Substitutions in a nanobody against a DUF465 protein

The target is a DUF465 domain-containing protein from a Candidatus Manganitrophaceae bacterium, and the sequence used here may be just one domain of it. The site is helical: one stretch presents aromatic, basic, small polar and leucine side chains, and another contributes a glutamate and an alanine. The binder is a nanobody (VHH) of 120 residues. All structures and binding outcomes described here are computed, and none is measured.

Target sequence: MMTQDSNASTILREKNYRFRSLEASHLQLEETLEGFARRELLSPKEEIQKKTVQKEKLAAKDMMEEMLRRYQDTGEVNFK

Starting binder: QVQLQESGGGLVQPGGSLRLSCAASGLTSIVYDASWYRQAPGKERELVATTNPADSDKQYADSVKGRFTISRDNAKNTVSLQMNSLKPEDTAVYYCNLGNVLYGPDENYWGQGTQVTVSS

The predicted pose of the binder on its target:
């Protein structure tokens, strides 16, 4: 789940392109997982896709949390 | 192996237009930011335009705003740069770049570049 610190998130969303791309990607991946969850049966290929999407969703969350931590530590919004 | 190939460069007069294209193959993820960079002789490579995976959030260098448009077609794995009202200062090698949104610096791919020359 995305953090609930809306001040830092709001600042990064406004000022950092990569953070916005991560946030949009995390939402897209979450919607894809909800699509899989509505289905009774998945093919073996779809099971692999689901696991990949789960991994990517977690990675996006981890990256956003790291960016928020760096912002909170330094006040900088433009880091690579 | 991810590979990017640019095309569409050439010689054009000031005020003219060109459309650059970048074909991507071998992609292993669905979440890439797509960008165009350029490098003029003796200068550092600079960001020209970027768009997100959904092609819904675009940024441009100030020097090209209103003249250049980045777009992408995810079904064809292509990225385009429409360049209008070209100026001599737009002369450069233009590079396509895909950056994995999730893995950032560790998964970042470049094309070989296409030359754009704006001259009388």
């Amino acid at each position: 789940m995305m953090t609930q610190d809306s001040n830092a998130s709001t600042i990064l969303r406004e000022k950092n392109y990569r953070f916005r791309s991560l946030e949009a990607s995390h939402l897209q991946l979450e919607e894809t997982l909800e699509g899989f969850a509505r289905r009774e049966l998945l093919s073996p290929k779809e099971e692999i896709q689901k696991k990949t999407v789960q991994k990517e969703k977690l990675a996006a969350k981890d990256m956003m949390e790291e960016m928020l931590r760096r912002y909170q530590d330094t006040g900088e919004v433009n880091f690579k | 192996q991810v590979q990017l190939q640019e095309s569409g460069g050439g010689l054009v007069q000031p005020g003219g237009s060109l459309r650059l294209s970048c074909a991507a193959s071998g992609l292993t993820s669905i979440v890439y930011d797509a960008s165009w960079y350029r490098q003029a002789p003796g200068k550092e490579r600079e960001l020209v335009a970027t768009t997100n995976p959904a092609d819904s959030d675009k940024q441009y260098a100030d020097s090209v705003k209103g003249r250049f448009t980045i777009s992408r077609d995810n079904a064809k794995n292509t990225v385009s740069l429409q360049m209008n009202s070209l100026k001599p200062e737009d002369t450069a090698v233009y590079y396509c770049n895909l950056g994995n949104v999730l893995y950032g610096p560790d998964e970042n791919y470049w094309g070989q570049g296409t030359q754009v020359t704006v001259s009388s």

Residues are numbered sequentially along each chain, without an antibody numbering scheme. In the starting model, all three binding loops reach the target. In CDR1, the binder's S29 and D33 hydrogen-bond to target E56 and S21, while I30 and V31 rest on target L29 and S25. In CDR2, the binder's N52, D57 and Q59 gather around target Y17, and D57 forms a salt bridge with target R20. In CDR3, the binder's V101 meets target R18, S21 and L22, and L102 lies against target E56 and A60. Each variant is made from the best design so far and compared with it.

1. Does L102→F in CDR3 reduce the binder's affinity for the target? Yes, predicted affinity decreases. The leucine packs against target E56 and A60, whereas the phenylalanine variant cannot be placed on the target with confidence. Both side chains are hydrophobic, so the difficulty may be shape: a flat, rigid ring needs a different space from a branched aliphatic group. The starting design remains the best so far.

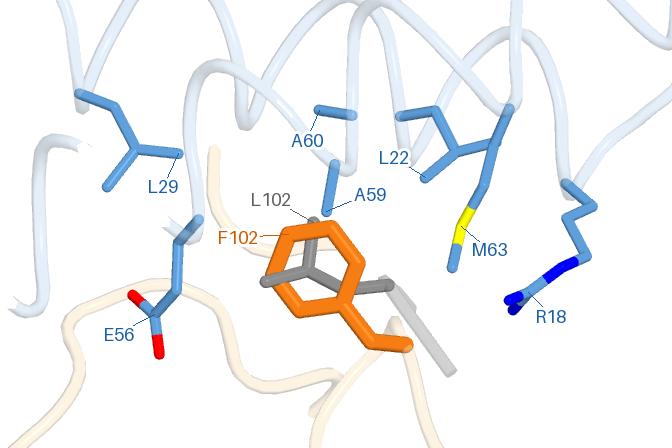
L102→F near target L22, E56, A59 and A60, with the old side chain gray, the new one orange and target residues blue, as in every close-up. In every panel, a dashed line is a polar contact in that particular model; the text follows the consensus of the predictions, so the two can differ.

2. What is the expected outcome of Q59→E in CDR2? Binding is likely comparable to that of the best design so far. The glutamine lies against target Y17, and glutamate offers nearly the same shape with a negative charge. The variant's pose is uncertain, so there is no telling whether that contact survives. Q59 stays.

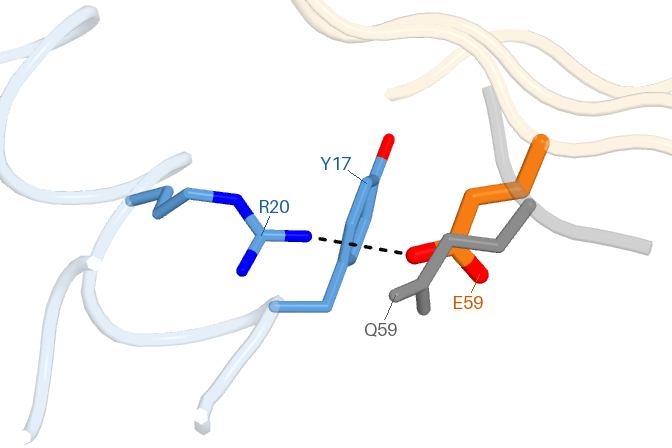
Q59→E beside target Y17 and R20.

3. Is L102→K likely to hurt the interaction with the target? Yes, the prediction is that it does. Lysine might seem a natural partner for target E56, but no reliable pose emerges to show such a pairing. It gives up leucine's branched shape and brings a charge close to target A60, either of which could explain the loss. The leucine is retained.

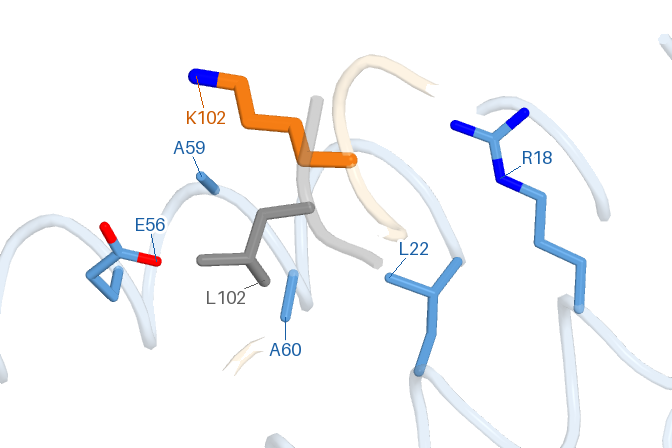
L102→K with target R18, L22, E56, A59 and A60.

4. Is the binder improved by L102→W? It appears not; predicted binding worsens. Tryptophan puts the largest aromatic side chain where leucine meets target E56 and A60, and the model does not settle on a trustworthy complex. Together with the phenylalanine result, this suggests limited room for rings, and the substitution is dropped.

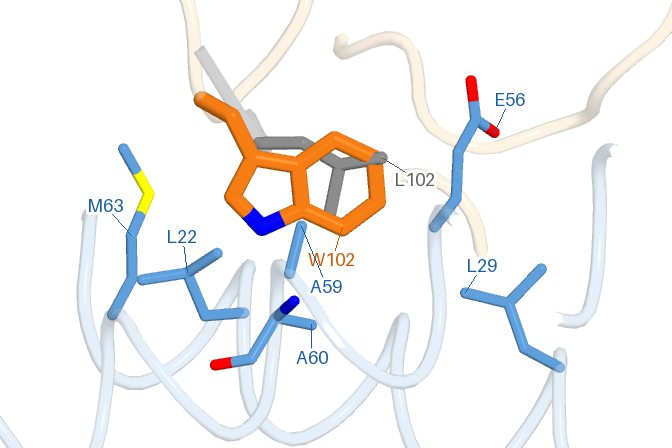
L102→W among target L22, L29, E56, A59, A60 and M63.

5. Does G104→R in CDR3 hurt or help binding? Neither, according to the prediction. The glycine has no consistent contact with the target, and the arginine acquires none. A long, charged side chain presumably matters little when it has no partner within reach. The best design so far is unchanged.

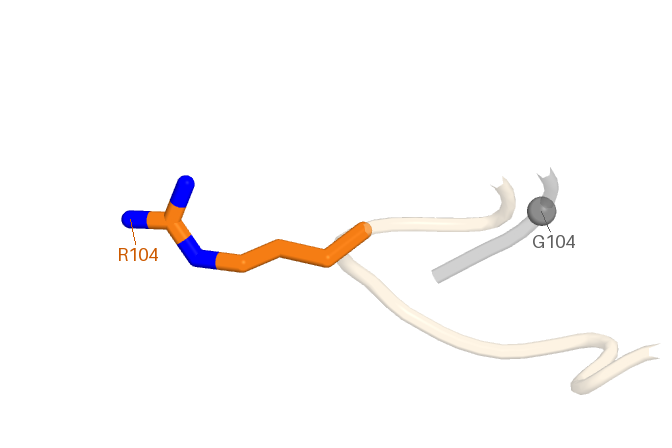
G104→R, with the old binder laid onto the new pose and no target residue close enough to draw.

6. Does the L102→D variant hold on to the target more tightly? Seemingly not; its predicted grip loosens. Leucine's packing on target E56 and A60 gives way to a complex too uncertain to read. Aspartate offers less nonpolar surface and would put a negative charge near the acidic E56, a plausible double penalty. L102 stays in place.

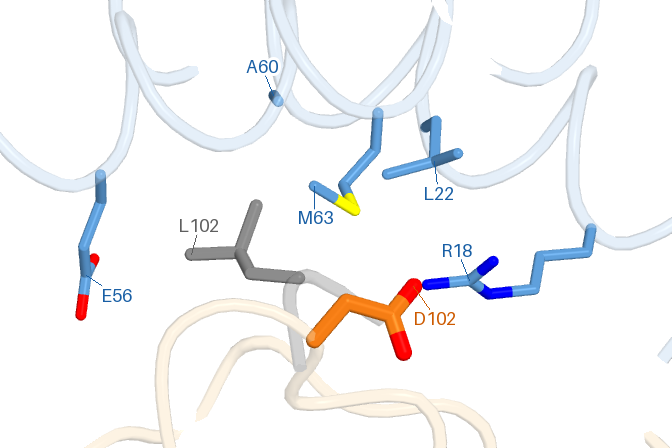
L102→D, with the variant laid onto the earlier design's pose, near target R18, L22, E56, A60 and M63.

7. Does T50→Y in CDR2 reduce affinity for the target? Yes, computed affinity falls. The threonine only grazes target Y17. A tyrosine could in principle stack against that ring, but the variant has no dependable pose. It may be too bulky for a spot already surrounded by other binder residues, and it is set aside.

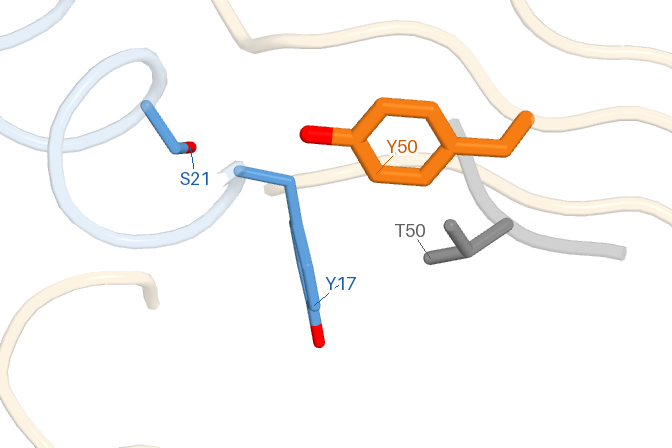
T50→Y next to target Y17 and S21.

8. What outcome is expected from T51→M in CDR2? Binding is likely to be about the same. Methionine, like the threonine before it, only brushes target Y17, so its extra length adds little there. Nearby, the binder's A54 comes to rest on target A24, without an evident gain overall. The substitution is not carried forward.

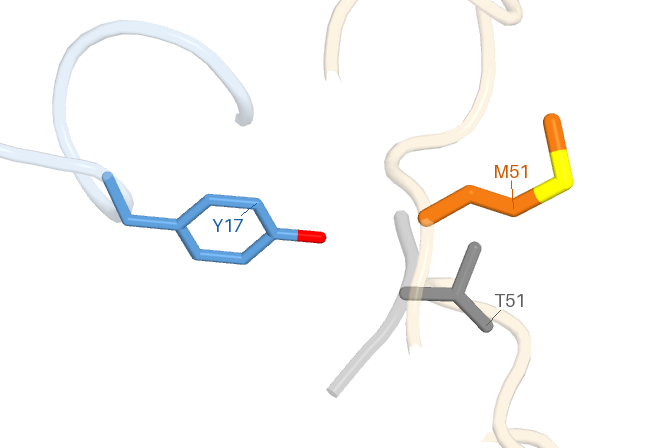
T51→M near target Y17.

9. Is G104→P likely to hurt the interaction? No, the modelled interaction stays much the same. Proline packs against target R18, where glycine makes no lasting contact, and it also restricts the CDR3 backbone. With arginine and proline both tolerated, this position seems peripheral, and a new contact here need not mean a better design. The glycine remains.

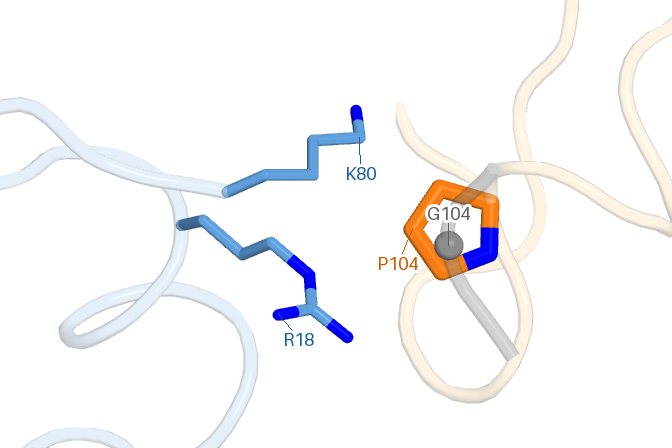
G104→P with target R18 and K80.

10. Is the binder improved by T50→L? It appears not; predicted binding hardly changes. Leucine turns threonine's glancing touch on target Y17 into real packing, yet the contact brings no clear benefit. The position seems to accept a medium aliphatic side chain more readily than the tyrosine ring. T50 is kept.

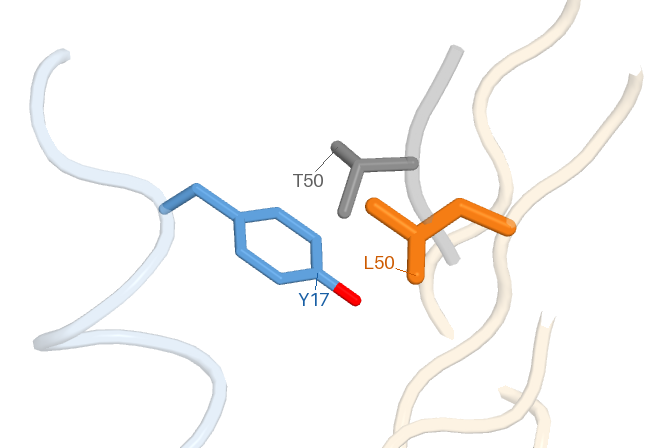
T50→L against target Y17.

11. Does N52→D in CDR2 hurt or help binding? Neither, in the computed comparison. Asparagine and aspartate are close in size, and both make a hydrogen bond with target Y17 that involves the backbone. Keeping that bond may be why the added charge has so little effect. The starting design is still the best so far.

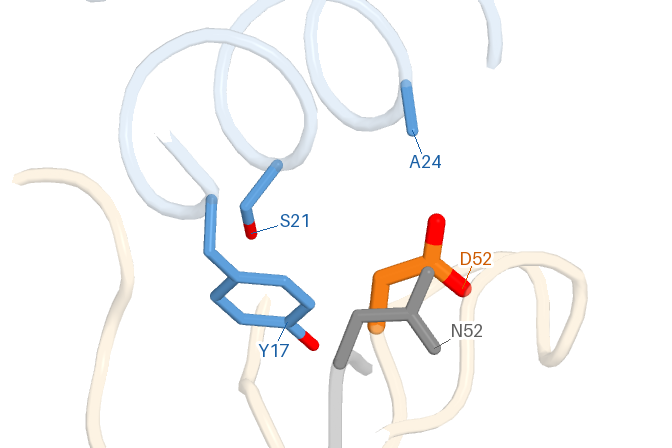
N52→D beside target Y17, S21 and A24.

12. Does the N52→L variant grip the target more tightly? Seemingly not; its predicted hold is similar. Leucine trades the hydrogen bond with target Y17 for packing on Y17, R20, S21 and A24. The binder's D33 now hydrogen-bonds to and packs on Y17, and its P53 meets target S25, while its D57 loses its packing on Y17. These gains and losses apparently cancel, and N52 is retained.

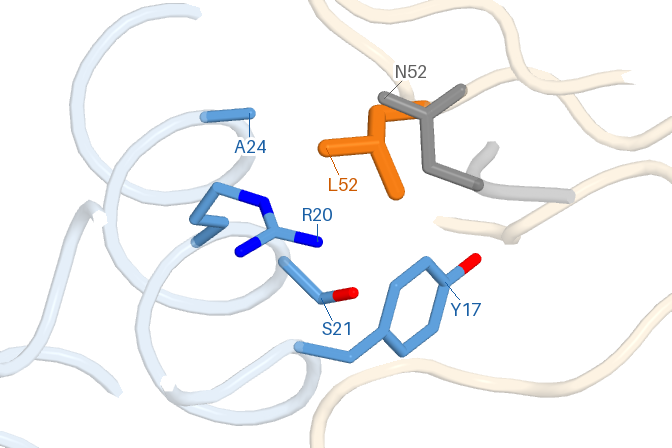
N52→L with target Y17, R20, S21 and A24.

13. Does D57→R in CDR2 reduce affinity for the target? Yes, affinity is predicted to drop. The aspartate lies against target Y17 and forms a salt bridge with target R20. Reversing its charge would make that attraction a repulsion, a likely reason for the loss, although the variant's pose is too doubtful to confirm it. D57 stays.

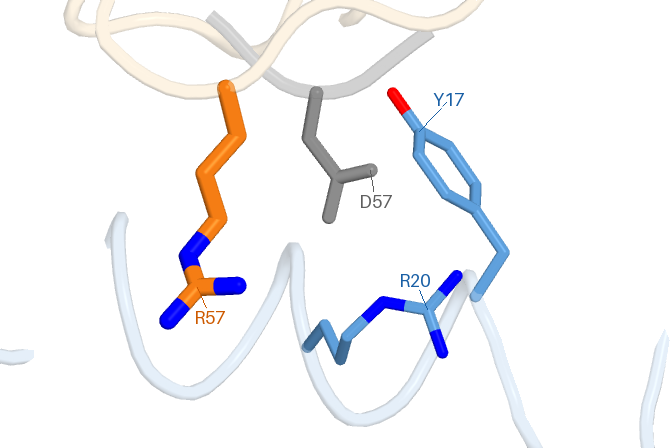
D57→R near target Y17 and R20.

14. What is the expected outcome of V101→P in CDR3? Binding is likely to be greatly improved. Proline keeps valine's backbone hydrogen bond with target R18 and its packing on L22, though not its packing on S21. Elsewhere, the binder's I30 gains a backbone hydrogen bond with target E56, and its Y103 settles on target A59. Because the proline ring restricts the backbone, it may hold CDR3 in a shape that suits the helices. This variant becomes the best design so far.

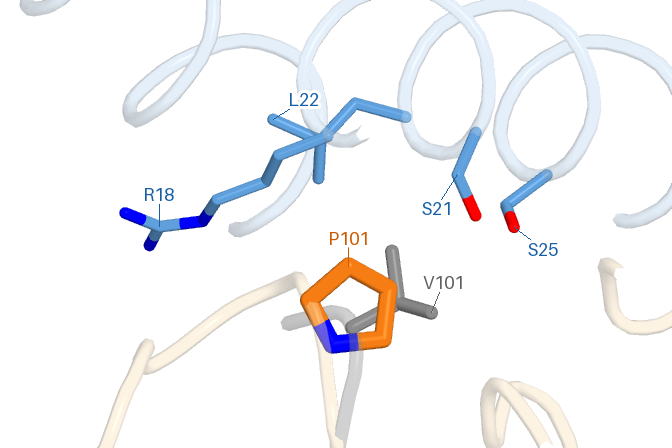
V101→P with target R18, S21, L22 and S25.

15. Is P101→E likely to hurt the interaction? Yes, it is predicted to hurt it badly. Glutamate preserves the contacts with target R18 and L22, packs on S21 and hydrogen-bonds to S21 and S25, while the binder's V31 reaches target E56. However, the I30 bond to E56 and the Y103 packing on A59, which arrived with proline, both disappear. New polar contacts apparently cannot make up for a freer loop and a charge beside the nonpolar L22. The proline is kept.

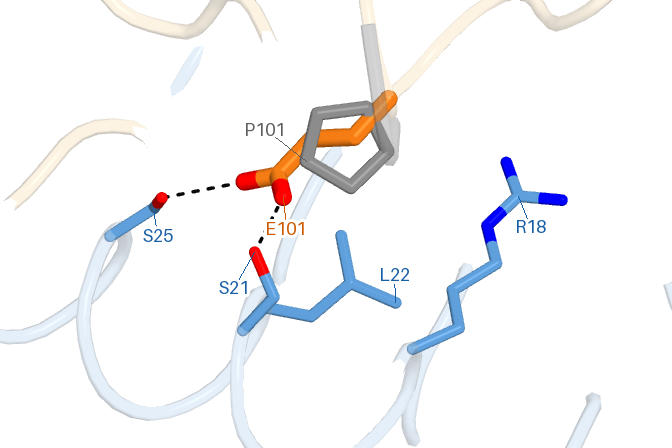
P101→E with target R18, S21, L22 and S25.

16. Is the binder improved by T50→S? It appears not; predicted binding becomes far worse. In the proline-containing design, T50 packs against target Y17, whereas serine, which lacks the methyl group, scarcely reaches it. A new backbone hydrogen bond between the binder's T51 and Y17 does not compensate. Lost nonpolar contact is a plausible cause, though it may not explain so large a drop. The threonine remains.

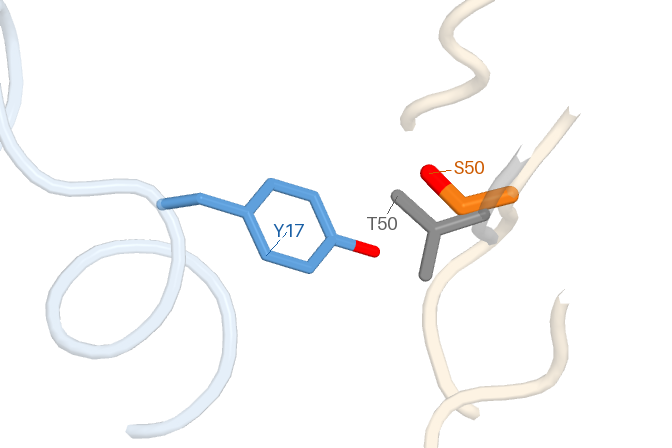
T50→S next to target Y17.

17. Does A54→R in CDR2 hurt or help binding? It helps, according to the prediction. Alanine only skims target Q28, while arginine lies along A24, L27 and Q28, hydrogen-bonds to Q28 and forms a salt bridge with E31. Its long stem and charged tip both find suitable partners, which probably explains the gain. The binder's I30 and V31 also pick up packing on target T32 and Q28, respectively, although I30 loses its backbone bond with E56. R54 joins P101 in the best design so far.

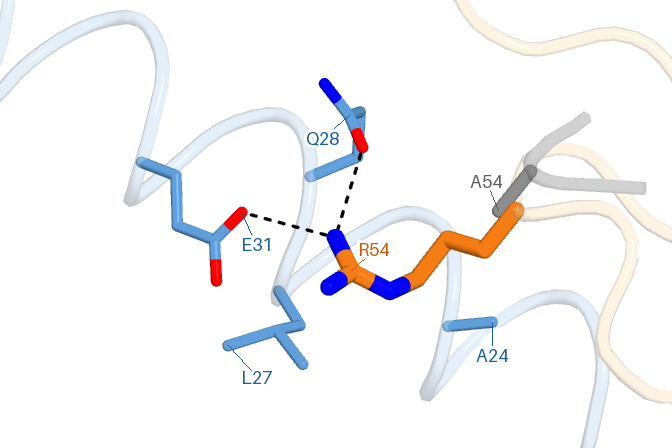
A54→R along target A24, L27, Q28 and E31.

18. Does the L102→I variant hold on to the target more tightly? Seemingly yes; its predicted grip strengthens. By this stage the leucine packs on target E56, A59 and A60. Isoleucine keeps those contacts and adds packing on L22 and a backbone hydrogen bond with R18. It has the same size and nonpolar character but branches nearer the backbone, which may fit it better between the helical stretches. The substitution is kept.

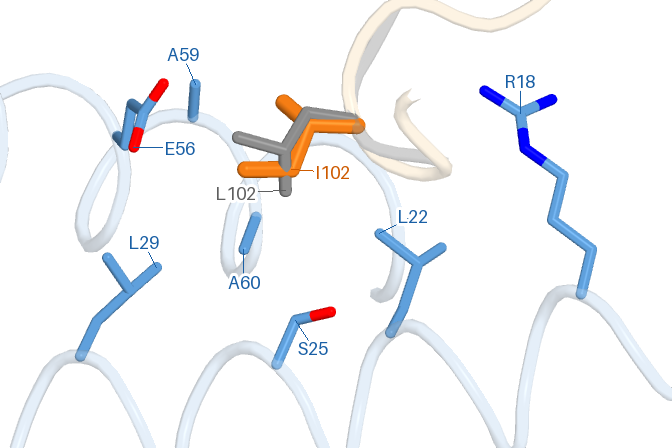
L102→I among target R18, L22, E56, A59 and A60.

The best design overall carries A54→R, V101→P and L102→I. It is predicted to bind far better than the starting design, and its interface is modelled with confidence.

Final binder: QVQLQESGGGLVQPGGSLRLSCAASGLTSIVYDASWYRQAPGKERELVATTNPRDSDKQYADSVKGRFTISRDNAKNTVSLQMNSLKPEDTAVYYCNLGNPIYGPDENYWGQGTQVTVSS

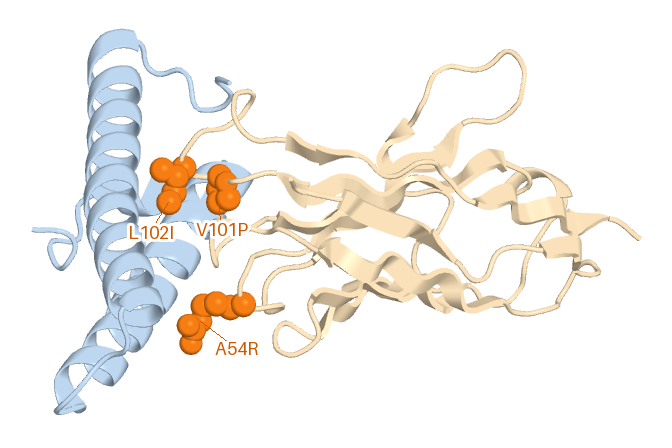
The whole final complex, with the target pale blue, the binder pale orange and the side chains that differ from the start as orange spheres.

For this target, the predictions favor a compact, nonpolar pair in CDR3: proline at binder position 101 and isoleucine at 102. Both make backbone hydrogen bonds with target R18, and together they cover S21, L22, E56, A59 and A60. They disfavor glutamate in place of that proline, and aromatic or charged side chains at 102.

In CDR2, the predictions favor charges that complement the target, with arginine at 54 reaching E31 and aspartate at 57 facing R20; arginine at 57 is best avoided. Position 50 seems to need a medium side chain with some nonpolar surface for target Y17, such as threonine, since serine and tyrosine both fare worse. The substitutions tried at binder positions 51, 52, 59 and 104 make little predicted difference, even when they add contacts. CDR1 completes the modelled interface with polar S29 and D33 and nonpolar I30 and V31, but these are never varied, so their preferences remain open.